Client: My target is an HPt domain-containing protein from Clostridia: MLDEEQMEEFRQMSRENLQAKLTELREDYAEMDEQVTFMLRSTGHHIRGVVRKKHERKLKELEELIQTVEKELQIR

My starting binder is a nanobody: QVQLVESGGGLVQAGGSLRLSCAASGRPFSRYDVGWFRQAQGKEREFVATISSDGGSTYYTNSVKGRFTISRDDATNTVYLQMNSLKPEDTAIYYCAAYLAINSSLSPSADEYDYWGQGTQVTVSS

Predicted complex (target, then binder):
Amino acid sequence: MLDEEQMEEFRQMSRENLQAKLTELREDYAEMDEQVTFMLRSTGHHIRGVVRKKHERKLKELEELIQTVEKELQIR
Amino acid sequence: QVQLVESGGGLVQAGGSLRLSCAASGRPFSRYDVGWFRQAQGKEREFVATISSDGGSTYYTNSVKGRFTISRDDATNTVYLQMNSLKPEDTAIYYCAAYLAINSSLSPSADEYDYWGQGTQVTVSS
Repeated sequence: MLDEEQMEEFRQMSRENLQAKLTELREDYAEMDEQVTFMLRSTGHHIRGVVRKKHERKLKELEELIQTVEKELQIR
Repeated sequence: QVQLVESGGGLVQAGGSLRLSCAASGRPFSRYDVGWFRQAQGKEREFVATISSDGGSTYYTNSVKGRFTISRDDATNTVYLQMNSLKPEDTAIYYCAAYLAINSSLSPSADEYDYWGQGTQVTVSS
């Protein structure tokens, strides 16, 4: 869940800076997704529940940030 | 993906100093919280120190407070651990580790760190 400080920070950013932020967040999401893919490619690897939940949490946080920035760009 | 390489380990007498370096490649280190961990023979890996992505926050385990200093230089993609007043108990393999700084506070938990270096040996003789 995004806090109010983060949402206010996005509202104060220029369109150009929001676009740059969006690109950055999408790259972060891809990096997290690649970490999961890499771990699964290890032969016989079983992802520990703690590690899986950590990645799910981080991906969800990134999805929420991406959606918030996308919405801010749309209303401008 | 970011790759981490530690250097600066070696043999030093008690009371001496060493500076460890952790160089990153792949992505800018400025996006990551970075930590140092160590593992002595026969023991579990333990947290040593961590520094926030913006450099504004640091956190140290009690046994190194006042003796070790973590710092970062984002222009060279390097994080340092300055180790002063070394003791034989500091003997260990030291690992650099990092994770993307999203919306979290600094973490002393190894489970939060996604990227790890190969480790560098520090041996402190009496």

How does it sit?

Consultant: Every structure and outcome here is a computational prediction, with no assay behind it. Numbering runs sequentially along each chain, not by an antibody scheme. Edited residues are always the binder's, and their partners the target's.

The nanobody lies across the target's helices. Its CDR1 residues R27, R31 and Y32 face an acidic patch formed by the target's E24, D28 and E31. In CDR3, L100 and I102 pack against the helices, E112 and D114 meet the target's basic K54, R57 and K58, and Y115 reaches the target's E31 and Q35.

Client: R27 forms a salt bridge with E31, D111 has a backbone hydrogen bond to K54, and Y115 hydrogen-bonds to E31 and Q35. I only have budget for variants that improve binding. Does R27N with D111Q and Y115P qualify?

Consultant: It doesn't; predicted binding drops sharply, and no reliable pose emerges. Asparagine gives up the charge pairing and proline may distort the backbone, but their effects can't be separated.

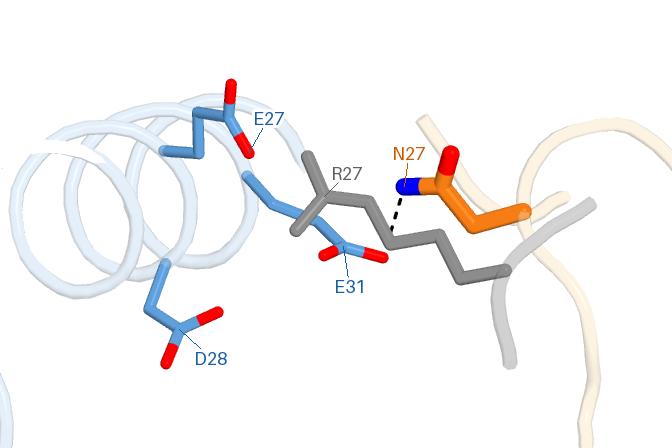
R27N beside the target's E27, D28 and E31, with the old side chain gray, the new one orange and target residues blue. Each close-up shows one of several predicted models, with close polar atoms joined by dashes; the text goes by what most predictions agree on, which may be fewer bonds.

Client: Y99 grazes K58, D114 pairs with K54 and K58, and Y115 rests on Q35. Is binding impaired by Y99P, D114E and Y115D?

Consultant: Yes, severely, in the prediction. The placement becomes uncertain. Proline could reshape CDR3, and aspartate at 115 could repel E31.

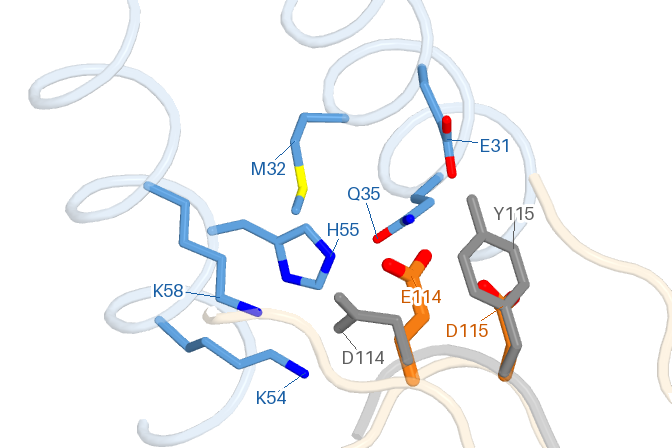
D114E and Y115D overlaid on the earlier pose, near the target's E31, Q35, K54 and K58.

Client: R27 pairs with E31, I102 packs against K58 and L62, and S104 has no stable partner. Would you expect R27Y, I102Y and S104N to destabilise the complex?

Consultant: No, the complex is likely stabilised, and this becomes the best design so far. Y27 packs on E31 and hydrogen-bonds to D28 and the backbone of E27. Y102 keeps the old packing and adds E61, with a hydrogen bond. N104 only brushes Q6 and E9, while the binder's D114 leaves Q35. Both tyrosines plausibly help by combining a broad ring with a hydroxyl that suits acidic neighbours.

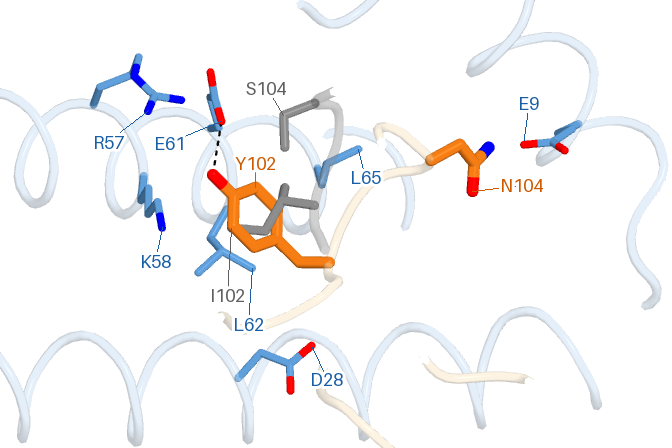
I102Y and S104N with the target's E9, K58, E61 and L62.

Client: D54 in CDR2 has no lasting contact, Y99 grazes K58, and Y115 bonds to E31 and Q35. How do D54R, Y99D and Y115G alter recognition of the target?

Consultant: Predicted recognition worsens, so we keep the best design so far. R54 forms a salt bridge with E24 and D99 with K58, and the binder's Y102 reaches L65. However, G115 loses its contacts and the binder's E112 loses its bridge to K58. New charge pairs need not bring a net gain.

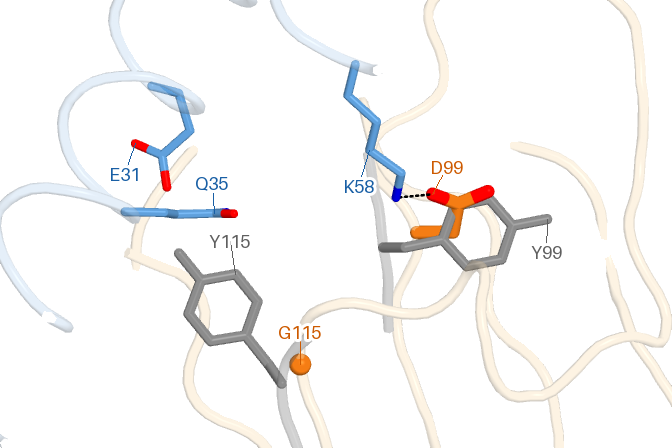
Y115G and Y99D with the target's E31, Q35 and K58.

Client: Y27 engages E27, D28 and E31, Y32 hydrogen-bonds to E31, and N103 skims E61. Is binding gained or reduced with Y27K, Y32S and N103D?

Consultant: Greatly reduced, by prediction, with no dependable pose. Lysine's charge looks suitable, but CDR1 loses both rings, and D103 may repel E61.

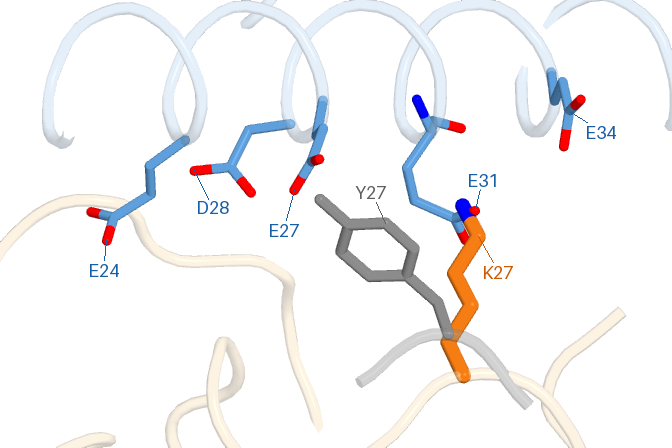
Y27K overlaid on the earlier pose, near the target's E27, D28 and E31.

Client: Y32 and Y115 bond to E31, and Y102 lies against K58, E61 and L62. Could you advise whether Y32F, Y102R and Y115E weaken or strengthen the grip?

Consultant: They weaken the predicted grip drastically and leave the pose unresolved. Phenylalanine lacks the bonding hydroxyl, arginine may be repelled by K58, and glutamate by E31.

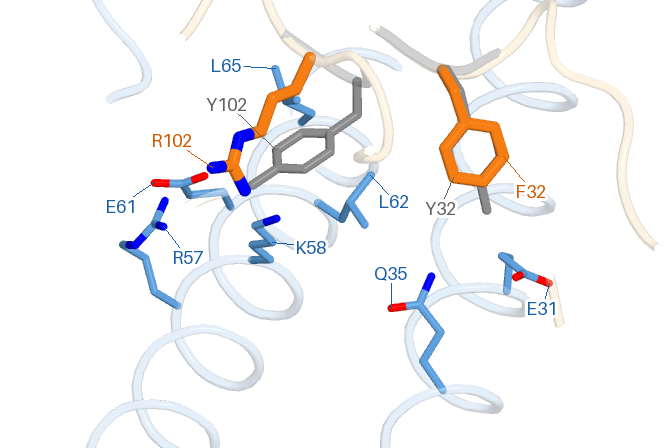
Y102R and Y32F overlaid on the earlier pose, near the target's E31, K58, E61 and L62.

Client: R31 bridges E24 and D28, L100 packs against D28, E31 and M32, and D111 has its backbone bond to K54. Do R31S, L100F and D111N qualify for my budget?

Consultant: They don't; computed binding falls steeply, without a convincing pose. Serine cannot replace arginine's reach or charge, and phenylalanine may crowd the leucine's site.

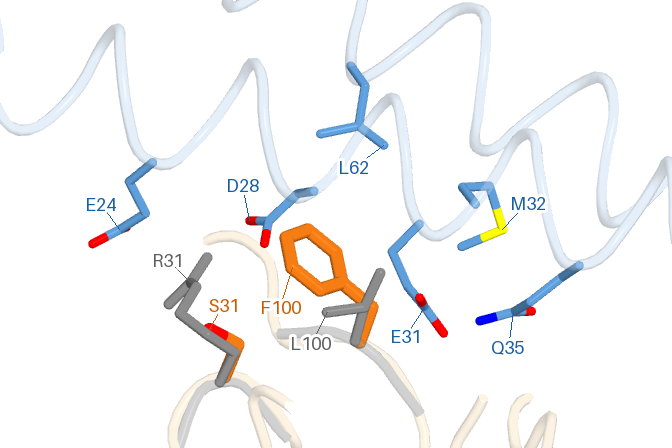
L100F and R31S overlaid on the earlier pose, near the target's E24, D28 and M32.

Client: Y27 bonds to D28, E112 pairs with R57 and K58, and D114 with K54 and K58. Is binding impaired by Y27D, E112W and D114Y?

Consultant: Yes, it is predicted to be badly impaired, and no placement is trustworthy. Charge matching probably suffers on both sides: an acid enters the acidic patch, while the basic patch loses acidic partners.

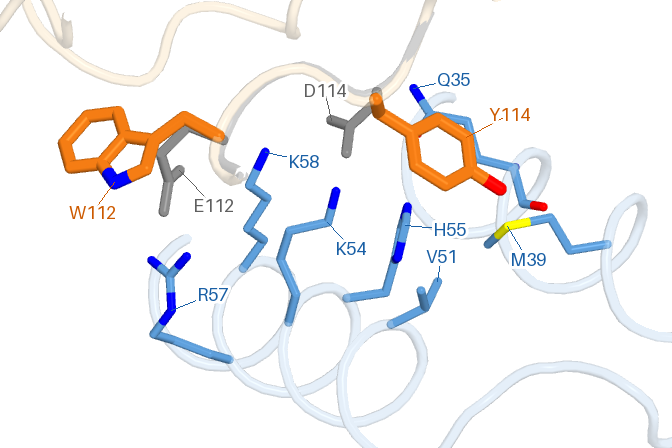
D114Y and E112W overlaid on the earlier pose, near the target's K54, R57 and K58.

Client: R31 pairs with E24 and D28, Y99 grazes K58, and Y115 contacts E31 and Q35. Would you expect R31Y, Y99E and Y115Q to destabilise the complex?

Consultant: Yes, it is likely destabilised a great deal, with no settled pose. Losing the arginine's salt bridges is a plausible cause, though it isn't isolated.

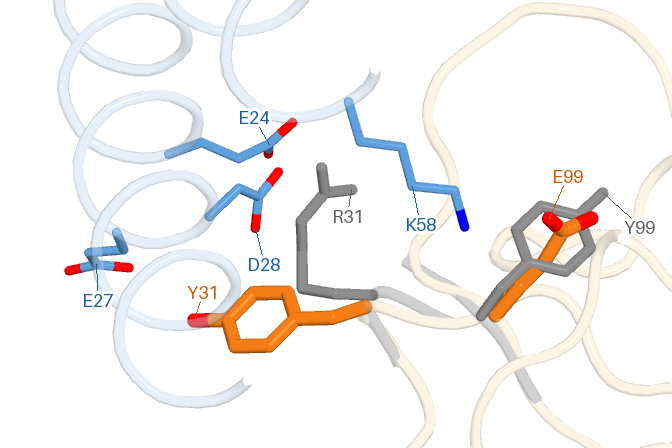
R31Y and Y99E overlaid on the earlier pose, near the target's E24, D28 and K58.

Client: Y102 covers K58, E61 and L62, D111 bonds to K54, and Y115 to E31 and Q35. How do Y102V, D111K and Y115F alter recognition?

Consultant: Modelled recognition worsens greatly, and the pose is in doubt. Valine offers less surface and no hydroxyl for E61, while lysine brings positive charge close to K54.

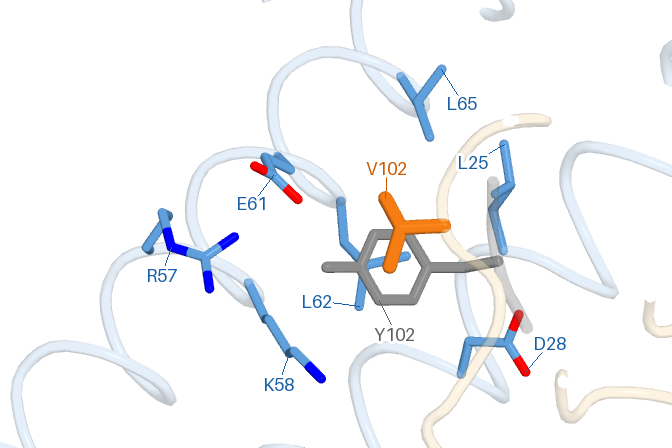
Y102V with the target's K58, E61, L62 and L65.

Client: R31 bridges E24 and D28, D114 bridges K54 and K58, and Y115 sits on Q35. Is binding gained or reduced with R31L, D114N and Y115L?

Consultant: Heavily reduced in the model, which finds no firm pose. Neutral residues cannot keep those salt bridges, so both charged patches probably lose their hold.

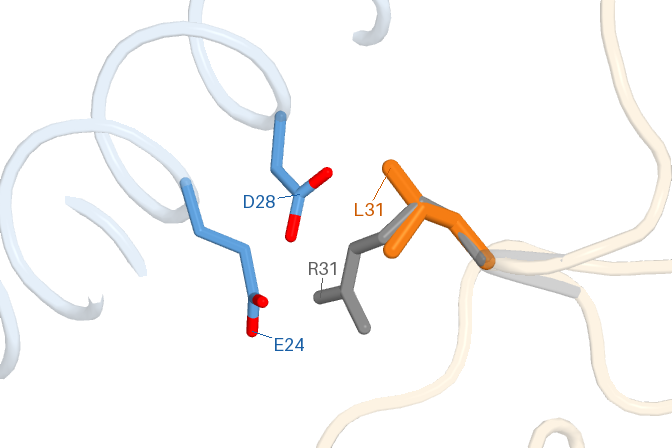
R31L overlaid on the earlier pose, near the target's E24 and D28.

Client: Y27 packs on E31, L100 on D28, E31 and M32, and D114 pairs with K54 and K58. Do Y27K, L100T and D114S weaken or strengthen the grip?

Consultant: They are expected to weaken it substantially, and the placement is unreliable. Threonine likely covers M32 less well than leucine, and serine lacks a charge for the target's lysines.

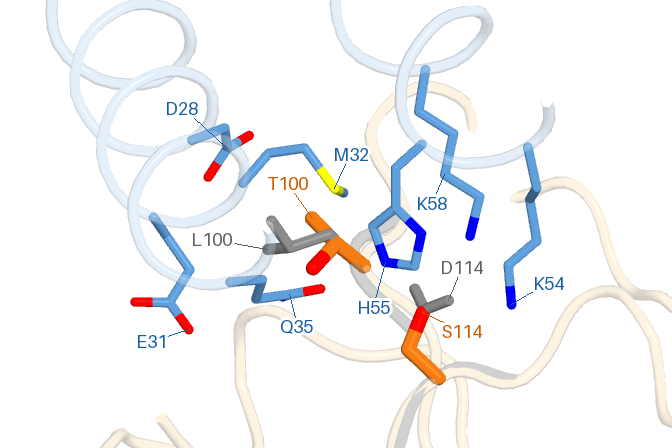
L100T and D114S overlaid on the earlier pose, near the target's M32, K54 and K58.

Client: Y102 hydrogen-bonds to E61, N104 brushes Q6 and E9, and E112 pairs with R57 and K58. Would Y102W, N104R and E112Q earn a place in my budget?

Consultant: No; predicted binding goes down a long way. W102 packs against M32, K58, L62 and L65 but loses E61, and R104 finds no stable partner. Q112 keeps only the backbone bond to K58. The binder's D114 gains contacts with Q35 and K58, yet the extra packing apparently cannot offset the lost hydrogen bond and salt bridges.

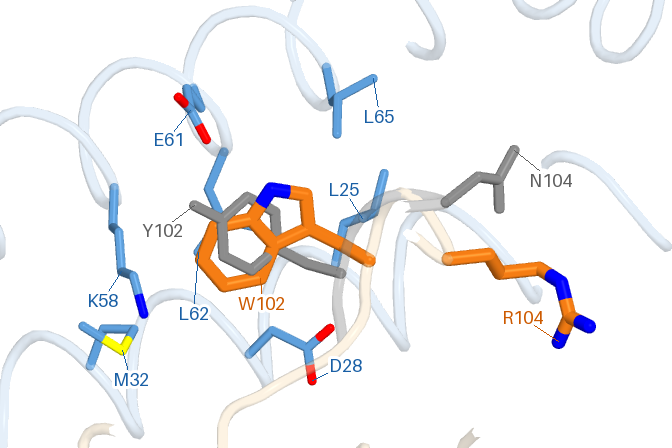
Y102W and N104R with the target's M32, K58, E61, L62 and L65.

Client: L100 rests against M32, Y102 against K58, E61 and L62, and Y115 against Q35. Is binding impaired by L100V, Y102R and Y115N?

Consultant: Yes, strongly, according to the prediction, and no credible pose remains. A shorter side chain at 100 and a charged one at 102 may undo the hydrophobic packing.

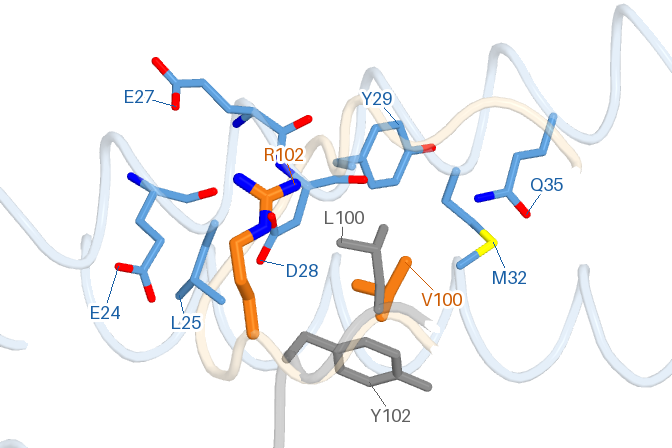
Y102R and L100V overlaid on the earlier pose, near the target's L25, D28 and M32.

Client: D33 and S57 have no persistent target contacts, and Y99 grazes K58. Would you expect D33N, S57T and Y99D to destabilise the complex?

Consultant: No, it is likely stabilised, giving a new best design so far. D99 forms a salt bridge with K58, while N33 and T57 still have no partners. An acid suits that lysine, but Y99D also appeared in a losing variant, so the other edits may contribute indirectly.

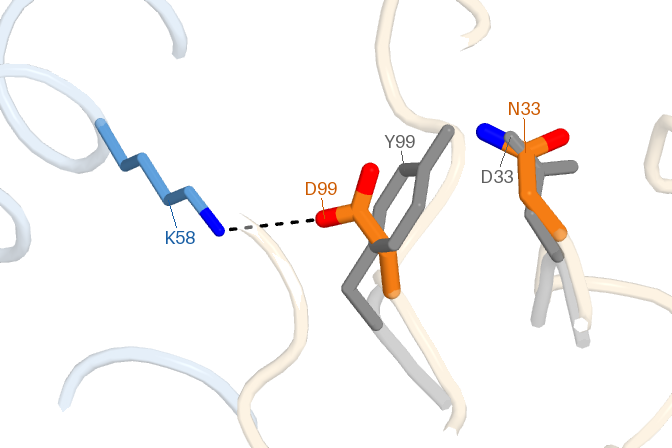
Y99D and D33N with the target's K58.

Client: F29 and P108 make no steady contact, while Y115 bonds to E31 and Q35. How do F29I, P108K and Y115G alter recognition?

Consultant: Predicted recognition improves, and these edits are carried forward. None of the new residues holds the target, and the binder's N104 loses a hydrogen bond to Q6. Instead, the binder's framework Q1 and V2 gain backbone bonds to E34 and E31, respectively. Removing the ring at 115 may let the N-terminus approach. Y115 thus seems dispensable, which casts suspicion on D54R in the earlier step containing Y115G.

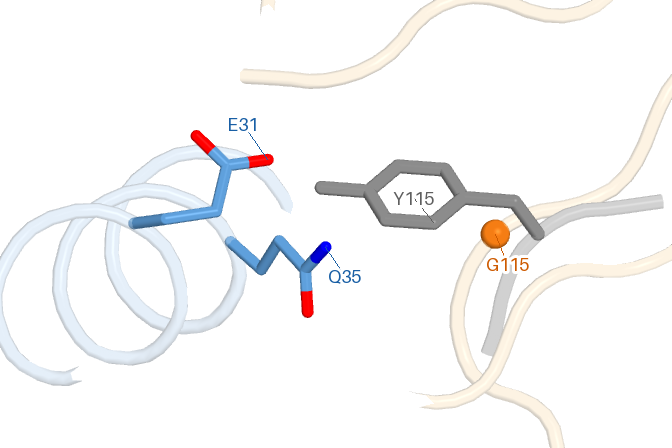
Y115G with the target's E31 and Q35.

Client: R31 pairs with E24 and D28, and Y32 bonds to E31. Y102 now packs on K58, E61, L62 and L65, bonding to E61 and, through a backbone contact, Q6. Is binding gained or reduced with R31Q, Y32H and Y102F?

Consultant: Markedly reduced in the prediction, with no clear pose. These edits look mild, but they remove a charge and both hydroxyls, all of which probably serve target acids.

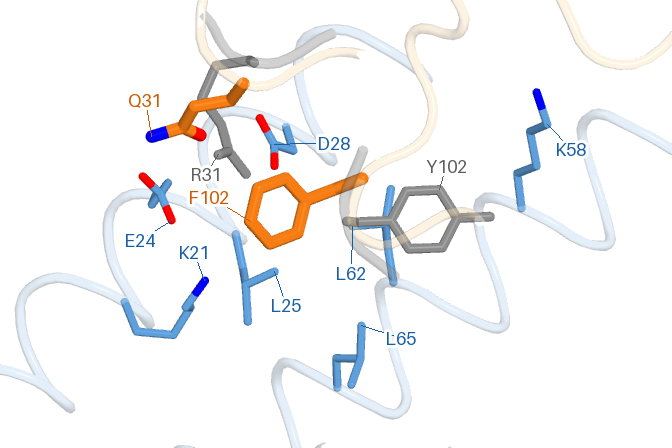
Y102F and R31Q overlaid on the earlier pose, near the target's E24, D28, K58 and L62.

Client: D99 pairs with K58, N103 skims Q6 and E61, and N104 skims D3, E5 and Q6. Do D99Y, N103S and N104S weaken or strengthen the grip?

Consultant: Neither; the predicted grip is essentially unchanged, so the best design so far stays. Y99 merely grazes K58, and the serines make no lasting contact. The binder's Y32 gains a hydrogen bond to Q35 and its E112 packs on K58, perhaps compensating. The bridge from D99 appears optional.

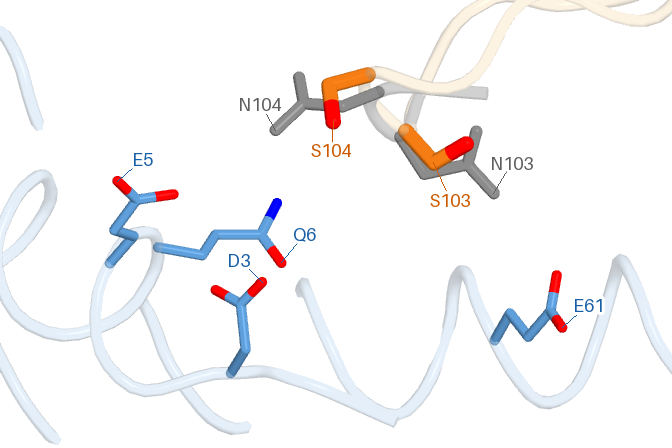
N104S and N103S with the target's D3, E5, Q6 and E61.

Client: Y27 engages E27, D28 and E31, Y32 bonds to E31, and L100 packs on D28, E31 and M32. Do Y27D, Y32L and L100Q qualify for my budget?

Consultant: They don't; predicted binding plunges, and the pose can't be trusted. Aspartate likely repels the acidic patch, leucine's side chain cannot hydrogen-bond, and glutamine makes a hydrophobic contact polar.

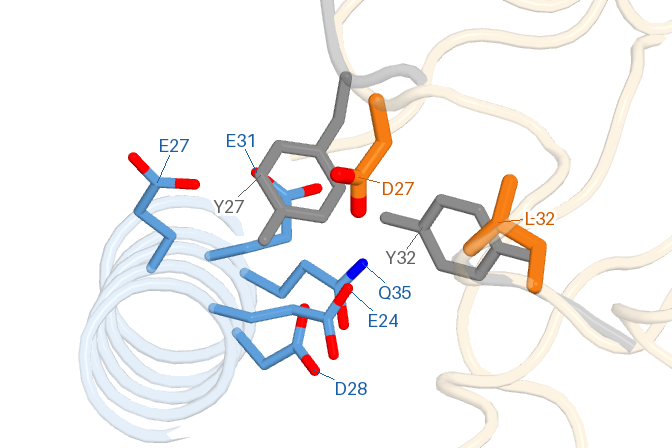
Y27D and Y32L overlaid on the earlier pose, near the target's E27, D28 and E31.

Client: Which design comes out best overall?

Consultant: The one carrying R27Y, F29I, D33N, S57T, Y99D, I102Y, S104N, P108K and Y115G. It is predicted to bind far better than the start, with a confidently modelled interface. Its sequence is: QVQLVESGGGLVQAGGSLRLSCAASGYPISRYNVGWFRQAQGKEREFVATISSDGGTTYYTNSVKGRFTISRDDATNTVYLQMNSLKPEDTAIYYCAADLAYNNSLSKSADEYDGWGQGTQVTVSS

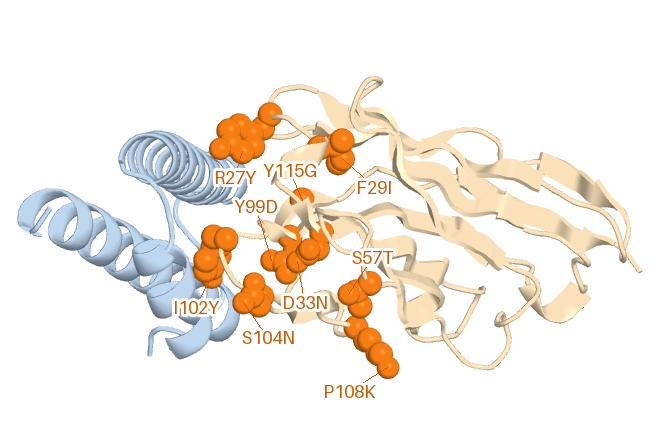
The final complex, with the target pale blue, the binder pale orange and side chains that differ from the start as orange spheres.

Client: What does this target want from a binder?

Consultant: The predictions favor matching both charged patches and packing between them. Against the target's acidic E24, E27, D28 and E31, they favor the binder's R31 for salt bridges and its Y27 and Y32 for hydrogen bonds. Against the target's basic K54, R57 and K58, they favor the binder's acidic E112 and D114, with D111 retained and D99 optional.

For packing, they favor leucine at binder position 100, on the target's M32, and tyrosine at 102, which covers the target's K58, L62 and L65 while bonding to E61. Glycine at 115 fits a pose in which the binder's N-terminus reaches the target's E31, E34 and F38.

They argue against placing acids beside the acidic patch, neutralising the binder's R31, E112 or D114, or replacing its L100, Y32 or Y102, even conservatively. Since every step combined edits, each single-position preference remains an inference.